Ranking minibinder variants against a Bacteroidota ABC transporter ATPase

Let us begin with a tryptophan. It sits on a helix of our target, an ABC transporter ATPase from Bacteroidota, in a site that mixes greasy side chains with charged ones. Every structure and binding effect I describe is a computed prediction, and none comes from an experiment.

Here is the target: MTATAPAPAKRLTDLPAHARLWVYKTARDLSHAEQNLVRDRGAAFTSSWAAHGSPLDAVVDVLHNRFVVLAVDEDQALASGCSIDKSVGFIKQLEHDLNLMLTDRMIVVFDGPSGITSCRLQDLPELLKEGVLSGDTMVYDDLVPTMGDLRERFHARLRDTWLARYLGA

And here is our starting minibinder, 80 residues long: SAYRRAYAEAKRLLKEAEGIPVLSGRLREQLYTAKDFFERIEDIIFNGPQPFSPETETFLELSLEFASEMFRKIIREANQ

A model of the two together, with the target as the first chain:
């Protein structure tokens, strides 16, 4: 069974460097089914997402089985406070449906020996002191505000991120 | 204590940033992010199990200093 290929969906990598970005992370991997649900719900959300009646040029995607990413190219229309509130509602519905947190800023996601994993931010100073983690540990900086920053510094050595402040603790 | 002083400074800076009458959409989002981080640290301070270990106090201080850095950057950029 073969269907005519649909027009290519907009992809995260198609967005310009200045596109605005929100990164939401979870402490566990999302299954392929969960990632498909996120992408399907994201496509539905972005298809109707607008500011002041103007459609927003936006994408929802999943990175590294752990990060739900919402990005908008504001060249056509700027996101408003009301439109941003709707995106928060979308994220909260995903949290409910997947029974997980996406908005916990107090976790640190990093490359462990067996793959991507996480720790609590509160535990980071002790893990650094004990040598479990180091300035060379590759971490994911979810505070990157644009697609350009995502491409350049999302996956970076701990010493090259804001987390470096905990190295001297 | 050092984290209590860091808390007072971060709170003062948050109030200053919230008082800025016009922020670009980018700066408003940066403020939302910084405020959310600050409020998570604030929750630990007021609702976490006490007394705090010296390690937890250092964590709180460093985290509040980061929040203050974020607020200062927003205030500086808003004034450019």
């Amino acid at each position: 069974m073969t269907a005519t290929a649909p027009a290519p969906a907009k992809r995260l990598t198609d967005l310009p460097a200045h596109a605005r970005l929100w990164v939401y992370k979870t402490a566990r991997d999302l299954s392929h089914a969960e990632q498909n649900l996120v992408r399907d719900r994201g496509a539905a959300f972005t298809s109707s997402w607008a500011a002041h009646g103007s459609p927003l040029d936006a994408v929802v995607d999943v990175l590294h089985n752990r990060f739900v990413v919402l990005a908008v190219d504001e060249d056509q229309a700027l996101a408003s406070g009301c439109s941003i509130d709707k995106s928060v509602g979308f994220i909260k519905q995903l949290e409910h449906d997947l029974n997980l947190m996406l908005t916990d800023r107090m976790i640190v996601v990093f490359d462990g020996p067996s793959g991507i994993t996480s720790c609590r931010l509160q535990d980071l100073p002790e893990l650094l002191k004990e040598g479990v983690l180091s300035g060379d540990t590759m971490v994911y900086d979810d505070l990157v505000p644009t697609m350009g920053d995502l491409r350049e510094r999302f996956h970076a050595r701990l010493r090259d991120t804001w987390l470096a402040r905990y190295l001297g603790a | 204590s050092a984290y209590r002083r860091a808390y007072a400074e971060a709170k003062r800076l948050l109030k200053e940033a919230e008082g800025i009458p016009v922020l670009s959409g980018r700066l408003r989002e940066q403020l939302y992010t910084a405020k959310d981080f600050f409020e998570r640290i604030e929750d630990i301070i007021f609702n976490g199990p006490q007394p705090f270990s010296p390690e937890t106090e250092t964590f709180l201080e460093l985290s509040l200093e980061f929040a203050s850095e974020m607020f200062r950057k927003i205030i500086r950029e808003a004034n450019q």

The binder meets the target with its second helix, which holds the positions we discuss from 25 to 44, and its third, which holds those from 55 to 69. Mutations are always in the binder, and each mutant is built on the best design so far.

We start with p.Asp36His and p.Phe37Arg. Asp36 forms a salt bridge with target Arg105, while Phe37 rests against target Leu121 and our tryptophan, Trp162. Mutant versus starting design: the prediction is worse. The binder sits differently, with His36 against target Arg20 and Pro145, and Arg37 paired with target Asp141. Perhaps a charge cannot occupy the phenyl ring's hydrophobic place, though either mutation could be responsible.

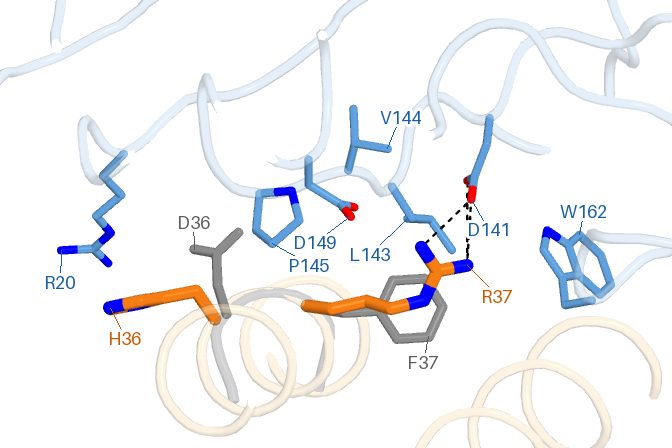
Here p.Phe37Arg and p.Asp36His appear near target Arg20, Asp141 and Pro145, with the old binder laid onto the new pose, old side chains gray, new ones orange and target residues blue. Only one of the repeated predictions is pictured each time, with dashes for its possible hydrogen bonds; some don't hold up in repeat predictions, and the text doesn't count them.

Next come p.Asp36Trp and p.Ile44Tyr. Asp36 has its salt bridge, and Ile44 only grazes target Met106 and Gln122. For this binder, the pair is predicted to hinder binding. Trp36 lies along target residues 103 to 105 and Tyr44 meets Gln122, but binder Arg40 loses its hydrogen bond to the backbone of target Thr103. The added bulk may not repay the lost polar contacts.

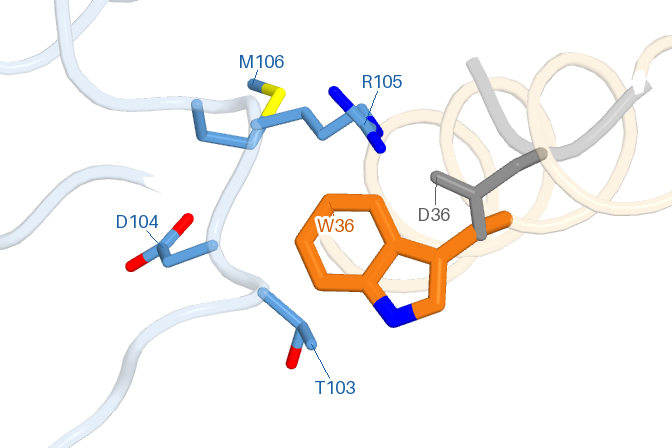
This is p.Asp36Trp beside target Thr103, Asp104 and Arg105.

Now take p.Glu29Val and p.Ile41Leu. Glu29 pairs with target Arg20 and hydrogen-bonds to target Trp22, and Ile41 touches target Met106. If both are made, binding is expected to be better, so we carry them forward. Val29 lies against target Trp22 and Ile84, while Leu41 keeps the methionine contact. Hydrophobic fit may improve at either position.

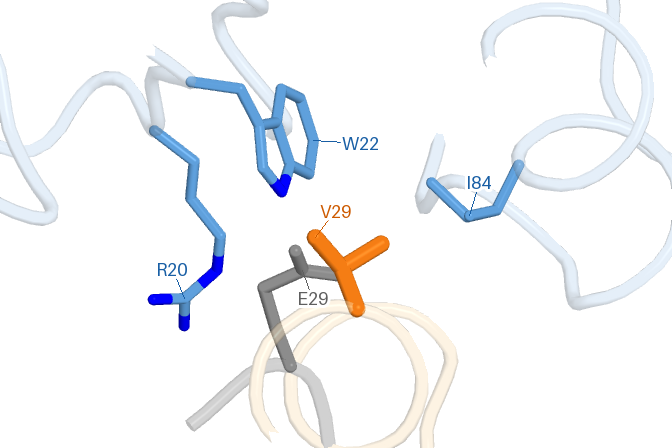
We see p.Glu29Val with target Arg20, Trp22 and Ile84.

On the third helix, p.Ser63Val replaces a serine that hydrogen-bonds to target Tyr166. Against the target, this makes for a far worse predicted binder. No reliable pose emerges. Valine lacks the hydroxyl and adds a branch, so I suspect a lost bond, crowding, or both.

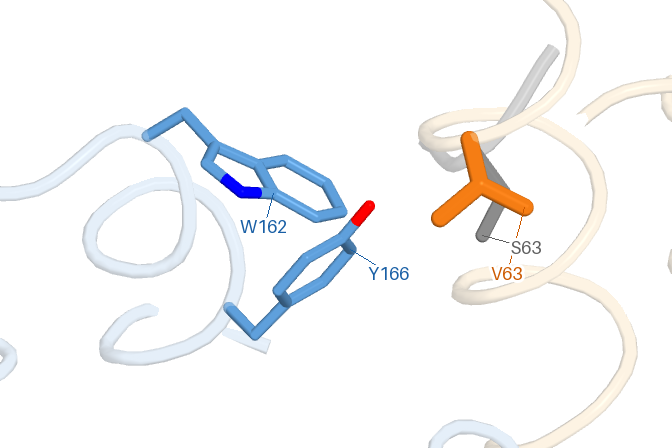
Here is p.Ser63Val near target Trp162 and Tyr166.

Consider p.Glu55Ile with p.Phe59Ile. Glu55 forms a salt bridge with target Lys129, and Phe59 touches target Met106, Leu121, Gln122, Pro125 and Tyr166. Set beside the best design so far, this mutant is predicted to be better, and we keep it. Ile55 reaches Pro125, and Ile59 retains all the ring's partners except Met106. Farther off, binder Arg28 and Tyr32 gain contact with target Ile84, so the benefit may be spread across the interface.

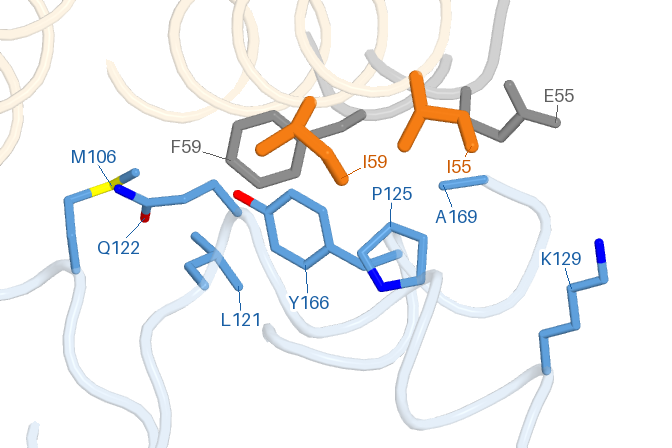
We see p.Phe59Ile and p.Glu55Ile among target Leu121, Pro125, Lys129 and Tyr166.

Now for p.Tyr32Glu and p.Phe37Trp. Tyr32 covers target Ile84 and Val88 and hydrogen-bonds to target Asp85, while Phe37 meets target Arg105, Met106 and Trp162. For this binder, the pair greatly hinders modelled binding. The pose changes, and although Trp37 keeps the same neighbours, Glu32 finds no lasting partner. A carboxylate probably suits neither the hydrophobic surface nor the nearby aspartate, but the larger ring may also cost something.

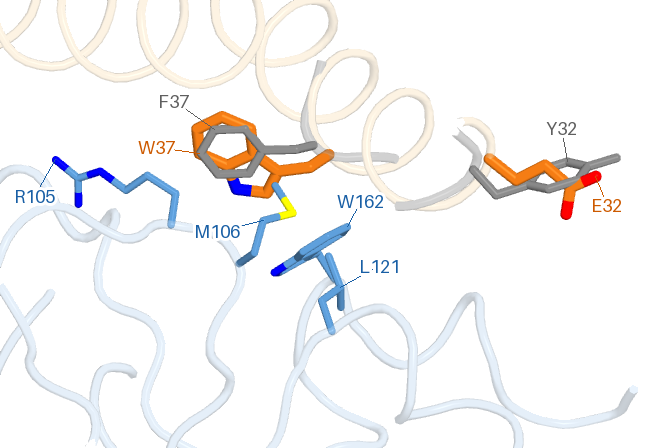
With the old binder laid onto the new pose, p.Phe37Trp and p.Tyr32Glu appear with target Arg105, Met106 and Trp162.

What about p.Arg40Gly? Arg40 leans on target Met106 and forms a salt bridge with target Asp104. If this mutation is made, predicted binding is better, and we adopt it. Gly40 hardly reaches Met106, but binder Gly25 gains a backbone hydrogen bond with target Ala79, and binder Ile44 settles against target Gln122. Removing a long side chain may let the helix seat more comfortably.

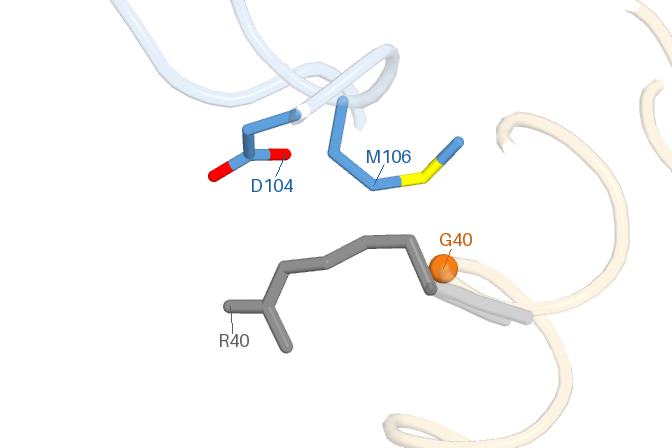
This is p.Arg40Gly beside target Asp104 and Met106.

With p.Val29Gly, we remove the side chain lying against target Trp22 and Ile84. The result is an essentially unchanged binder in the prediction, so Val29 stays. Glycine scarcely touches either residue, and binder Arg28 moves its packing from Ile84 to target Asp85. Valine's contacts apparently contribute little.

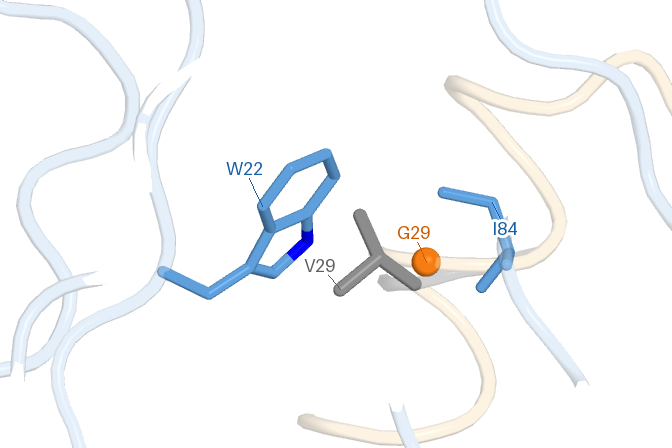
Here is p.Val29Gly with target Trp22 and Ile84.

Then p.Gly25Asn alters the glycine whose backbone bonds to that of target Ala79. Compared with the best design so far, the mutant is computed to be worse. Asn25 hydrogen-bonds to the target backbone at Ala79 and Gly81 and also touches target Ser80 and Ile84. These contacts do not explain the decline, though glycine may simply fit more easily against this loop.

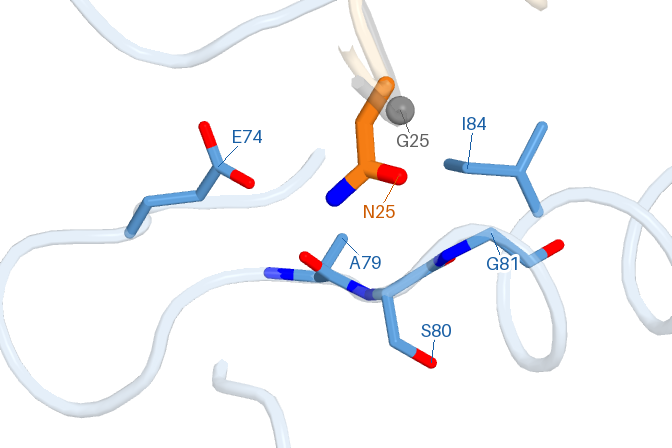
We see p.Gly25Asn near target Ala79, Ser80, Gly81 and Ile84.

Now combine p.Arg26Tyr, p.Val29Gly and p.Ile59Phe. Arg26 sits against target Arg20, Val29 against target Trp22 and Ile84, and Ile59 against target Pro125 and Tyr166. For this binder, the trio is predicted to help binding, and all three go forward. Tyr26 touches Arg20 without a like charge, Gly29 makes little contact, and Phe59 adds target Leu121 and Gln122, while binder Ile55 slips off Pro125. Since p.Val29Gly alone is neutral, relieved repulsion or fuller packing seems the likelier cause.

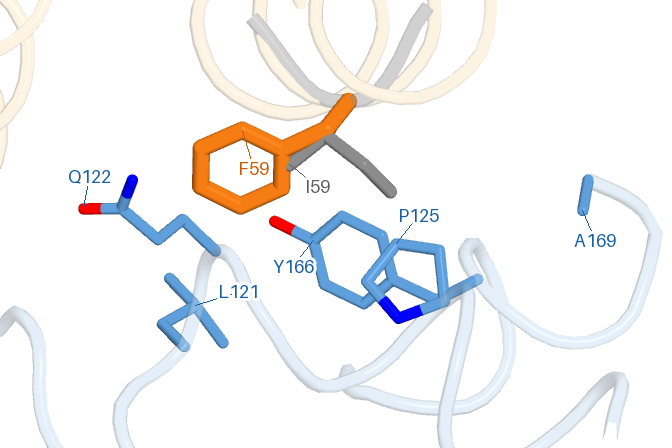
This is p.Ile59Phe among target Leu121, Gln122, Pro125 and Tyr166.

Take p.Gln30Val, p.Phe37Ile and p.Ile55Trp together. Gln30 hydrogen-bonds to target Trp22, Phe37 contacts target Arg105, Met106, Leu121 and Trp162, and Ile55 brushes target Pro125 and Glu126. If these are made, binding is expected to be poorer. Val30 loses the hydrogen bond, and Ile37 no longer reaches Leu121 or Trp162. Trp55 finds target Lys129 and Ala169, which apparently does not compensate.

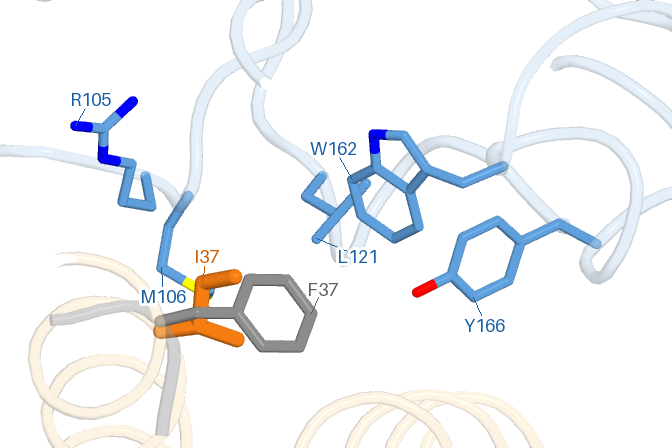
Here is p.Phe37Ile with target Arg105, Met106, Leu121 and Trp162.

Next are p.Leu41Pro and p.Phe59Val. Leu41 rests on target Met106, and Phe59 spans target Leu121, Gln122, Pro125 and Tyr166. Against the target, the pair makes for a worse modelled binder. Pro41 still touches Met106, but binder Phe37 loses that contact and Val59 falls short of Tyr166. Proline may distort the helix, and valine may be too small.

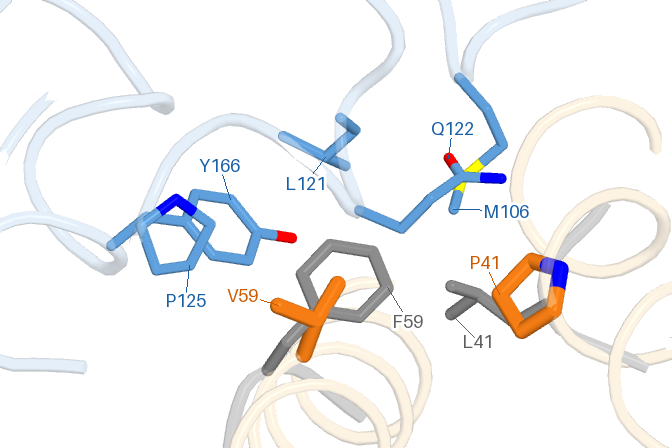
We see p.Phe59Val and p.Leu41Pro near target Met106, Leu121 and Tyr166.

With p.Gly29Gln, we add a side chain where glycine only skims target Trp22 and Ile84. Mutant versus best design so far: the predictions are about equivalent, so Gly29 stays. Gln29 touches both residues and hydrogen-bonds to target Tyr24. Again, extra contacts here seem to buy little.

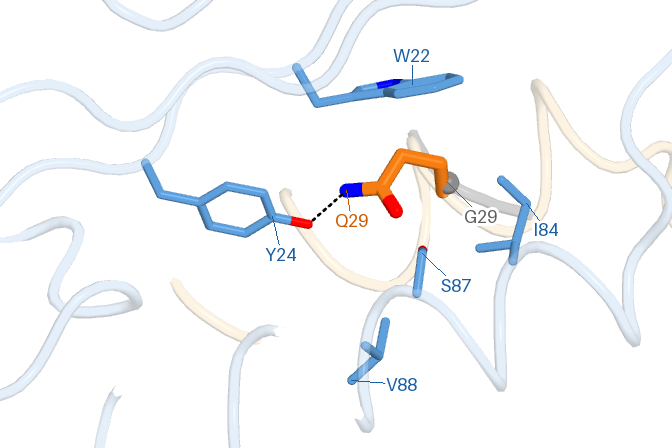
This is p.Gly29Gln beside target Trp22, Tyr24 and Ile84.

Consider p.Phe37Thr with p.Phe59Asn. The two rings share target Leu121, with Phe37 also reaching target Trp162 and Phe59 target Tyr166. For this binder, the pair is predicted to hinder binding severely. The mutant cannot be placed with confidence. Presumably two small polar side chains leave too much hydrophobic surface uncovered.

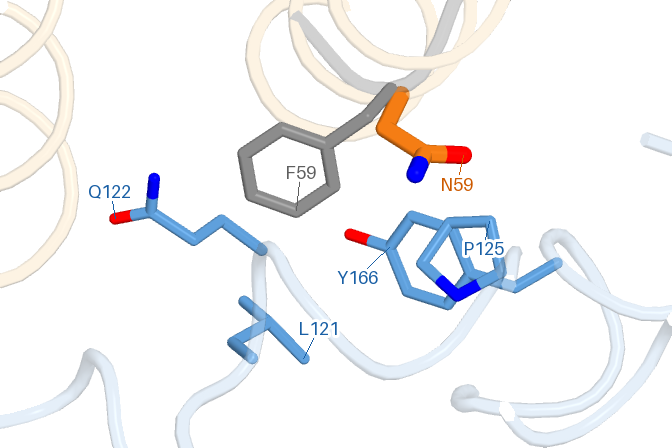
With the mutant laid onto the earlier design's pose, p.Phe59Asn appears near target Leu121, Gln122, Pro125 and Tyr166.

Now try p.Gly25Glu, p.Tyr26Glu and p.Gly29Arg. Gly25 bonds to target Ala79, Tyr26 rests on target Arg20, and Gly29 is almost free of the target. If all three are made, binding is expected to be far poorer. The pose shifts, and although Glu26 pairs with Arg20, Glu25 lacks the backbone bond and Arg29 comes close to target Arg105. Bulk at the loop and charge repulsion may outweigh the new salt bridge.

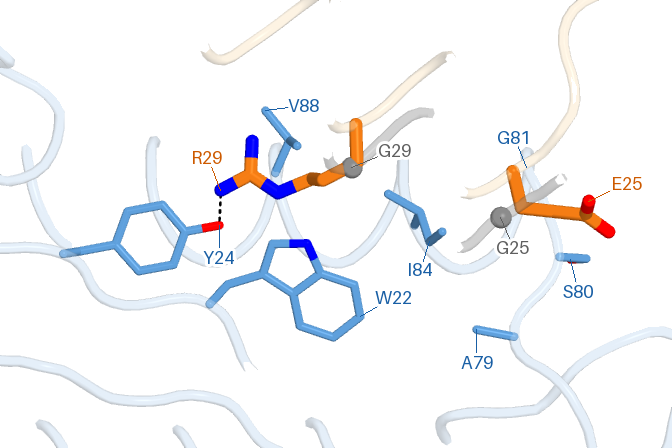
Here are p.Gly25Glu and p.Gly29Arg with target Trp22, Tyr24, Ala79 and Ile84.

We turn to p.Tyr26Arg and p.Phe59Tyr. Tyr26 contacts target Arg20, and Phe59 target Leu121, Gln122, Pro125 and Tyr166. Against the target, these make for a far worse predicted binder. In a shifted pose, Arg26 leaves Arg20, and Tyr59 lies against target Arg105, Met106, Leu121 and Trp162. The returning positive charge, a hydroxyl that is hard to bury, or both could drive the move.

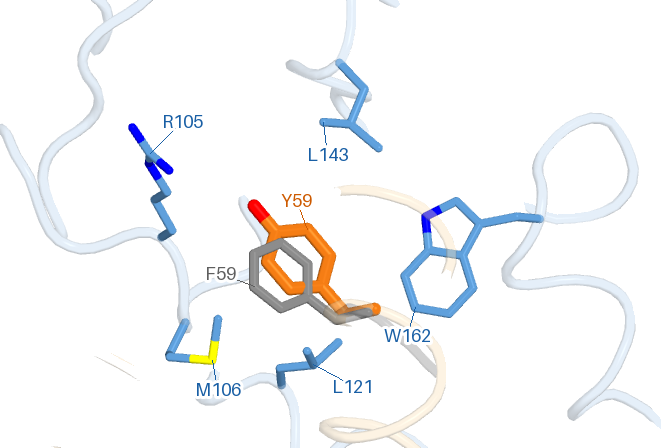
With the old binder laid onto the new pose, p.Phe59Tyr appears among target Arg105, Met106, Leu121 and Trp162.

The best design overall carries p.Arg26Tyr, p.Glu29Gly, p.Arg40Gly, p.Ile41Leu and p.Glu55Ile relative to the start. It is predicted to bind far better than the starting design, with a confidently modelled interface.

Here is its sequence: SAYRRAYAEAKRLLKEAEGIPVLSGYLRGQLYTAKDFFEGLEDIIFNGPQPFSPITETFLELSLEFASEMFRKIIREANQ

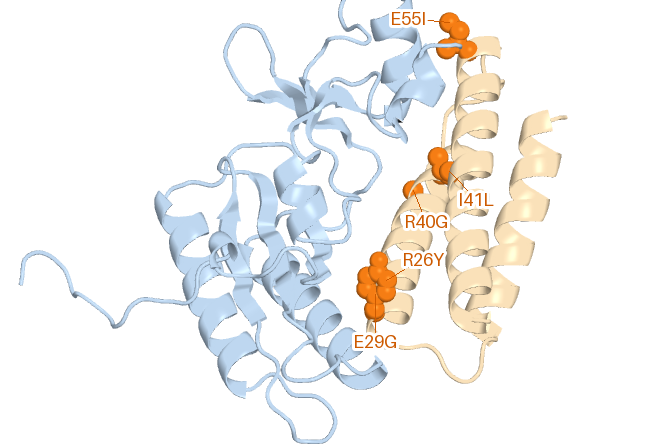
The whole complex shows the target in pale blue and the binder in pale orange, with side chains that differ from the start as orange spheres.

So what does this target want? The predictions favor phenylalanines at binder positions 37 and 59, covering target Met106, Leu121, Pro125, Trp162 and Tyr166, although isoleucine at 59 also appears in an improved mutant. They favor a small hydrogen-bonding serine at 63, glycine at 25 against the target loop, and glycine over arginine at 40. On evidence from combined mutations, they also favor tyrosine at 26 beside target Arg20 and at 32 over target Ile84 and Asp85. Binder Leu62, Phe66 and Glu69 extend the interface around target Arg165 and Tyr166 but are untested, while position 29 accepts glycine, valine or glutamine.

The predictions lean against small or charged replacements for the central rings, valine at 63, side chains at 25, proline within the second helix, and positive charges beside the target's arginines. A new salt bridge or hydrogen bond is no guarantee of better predicted binding.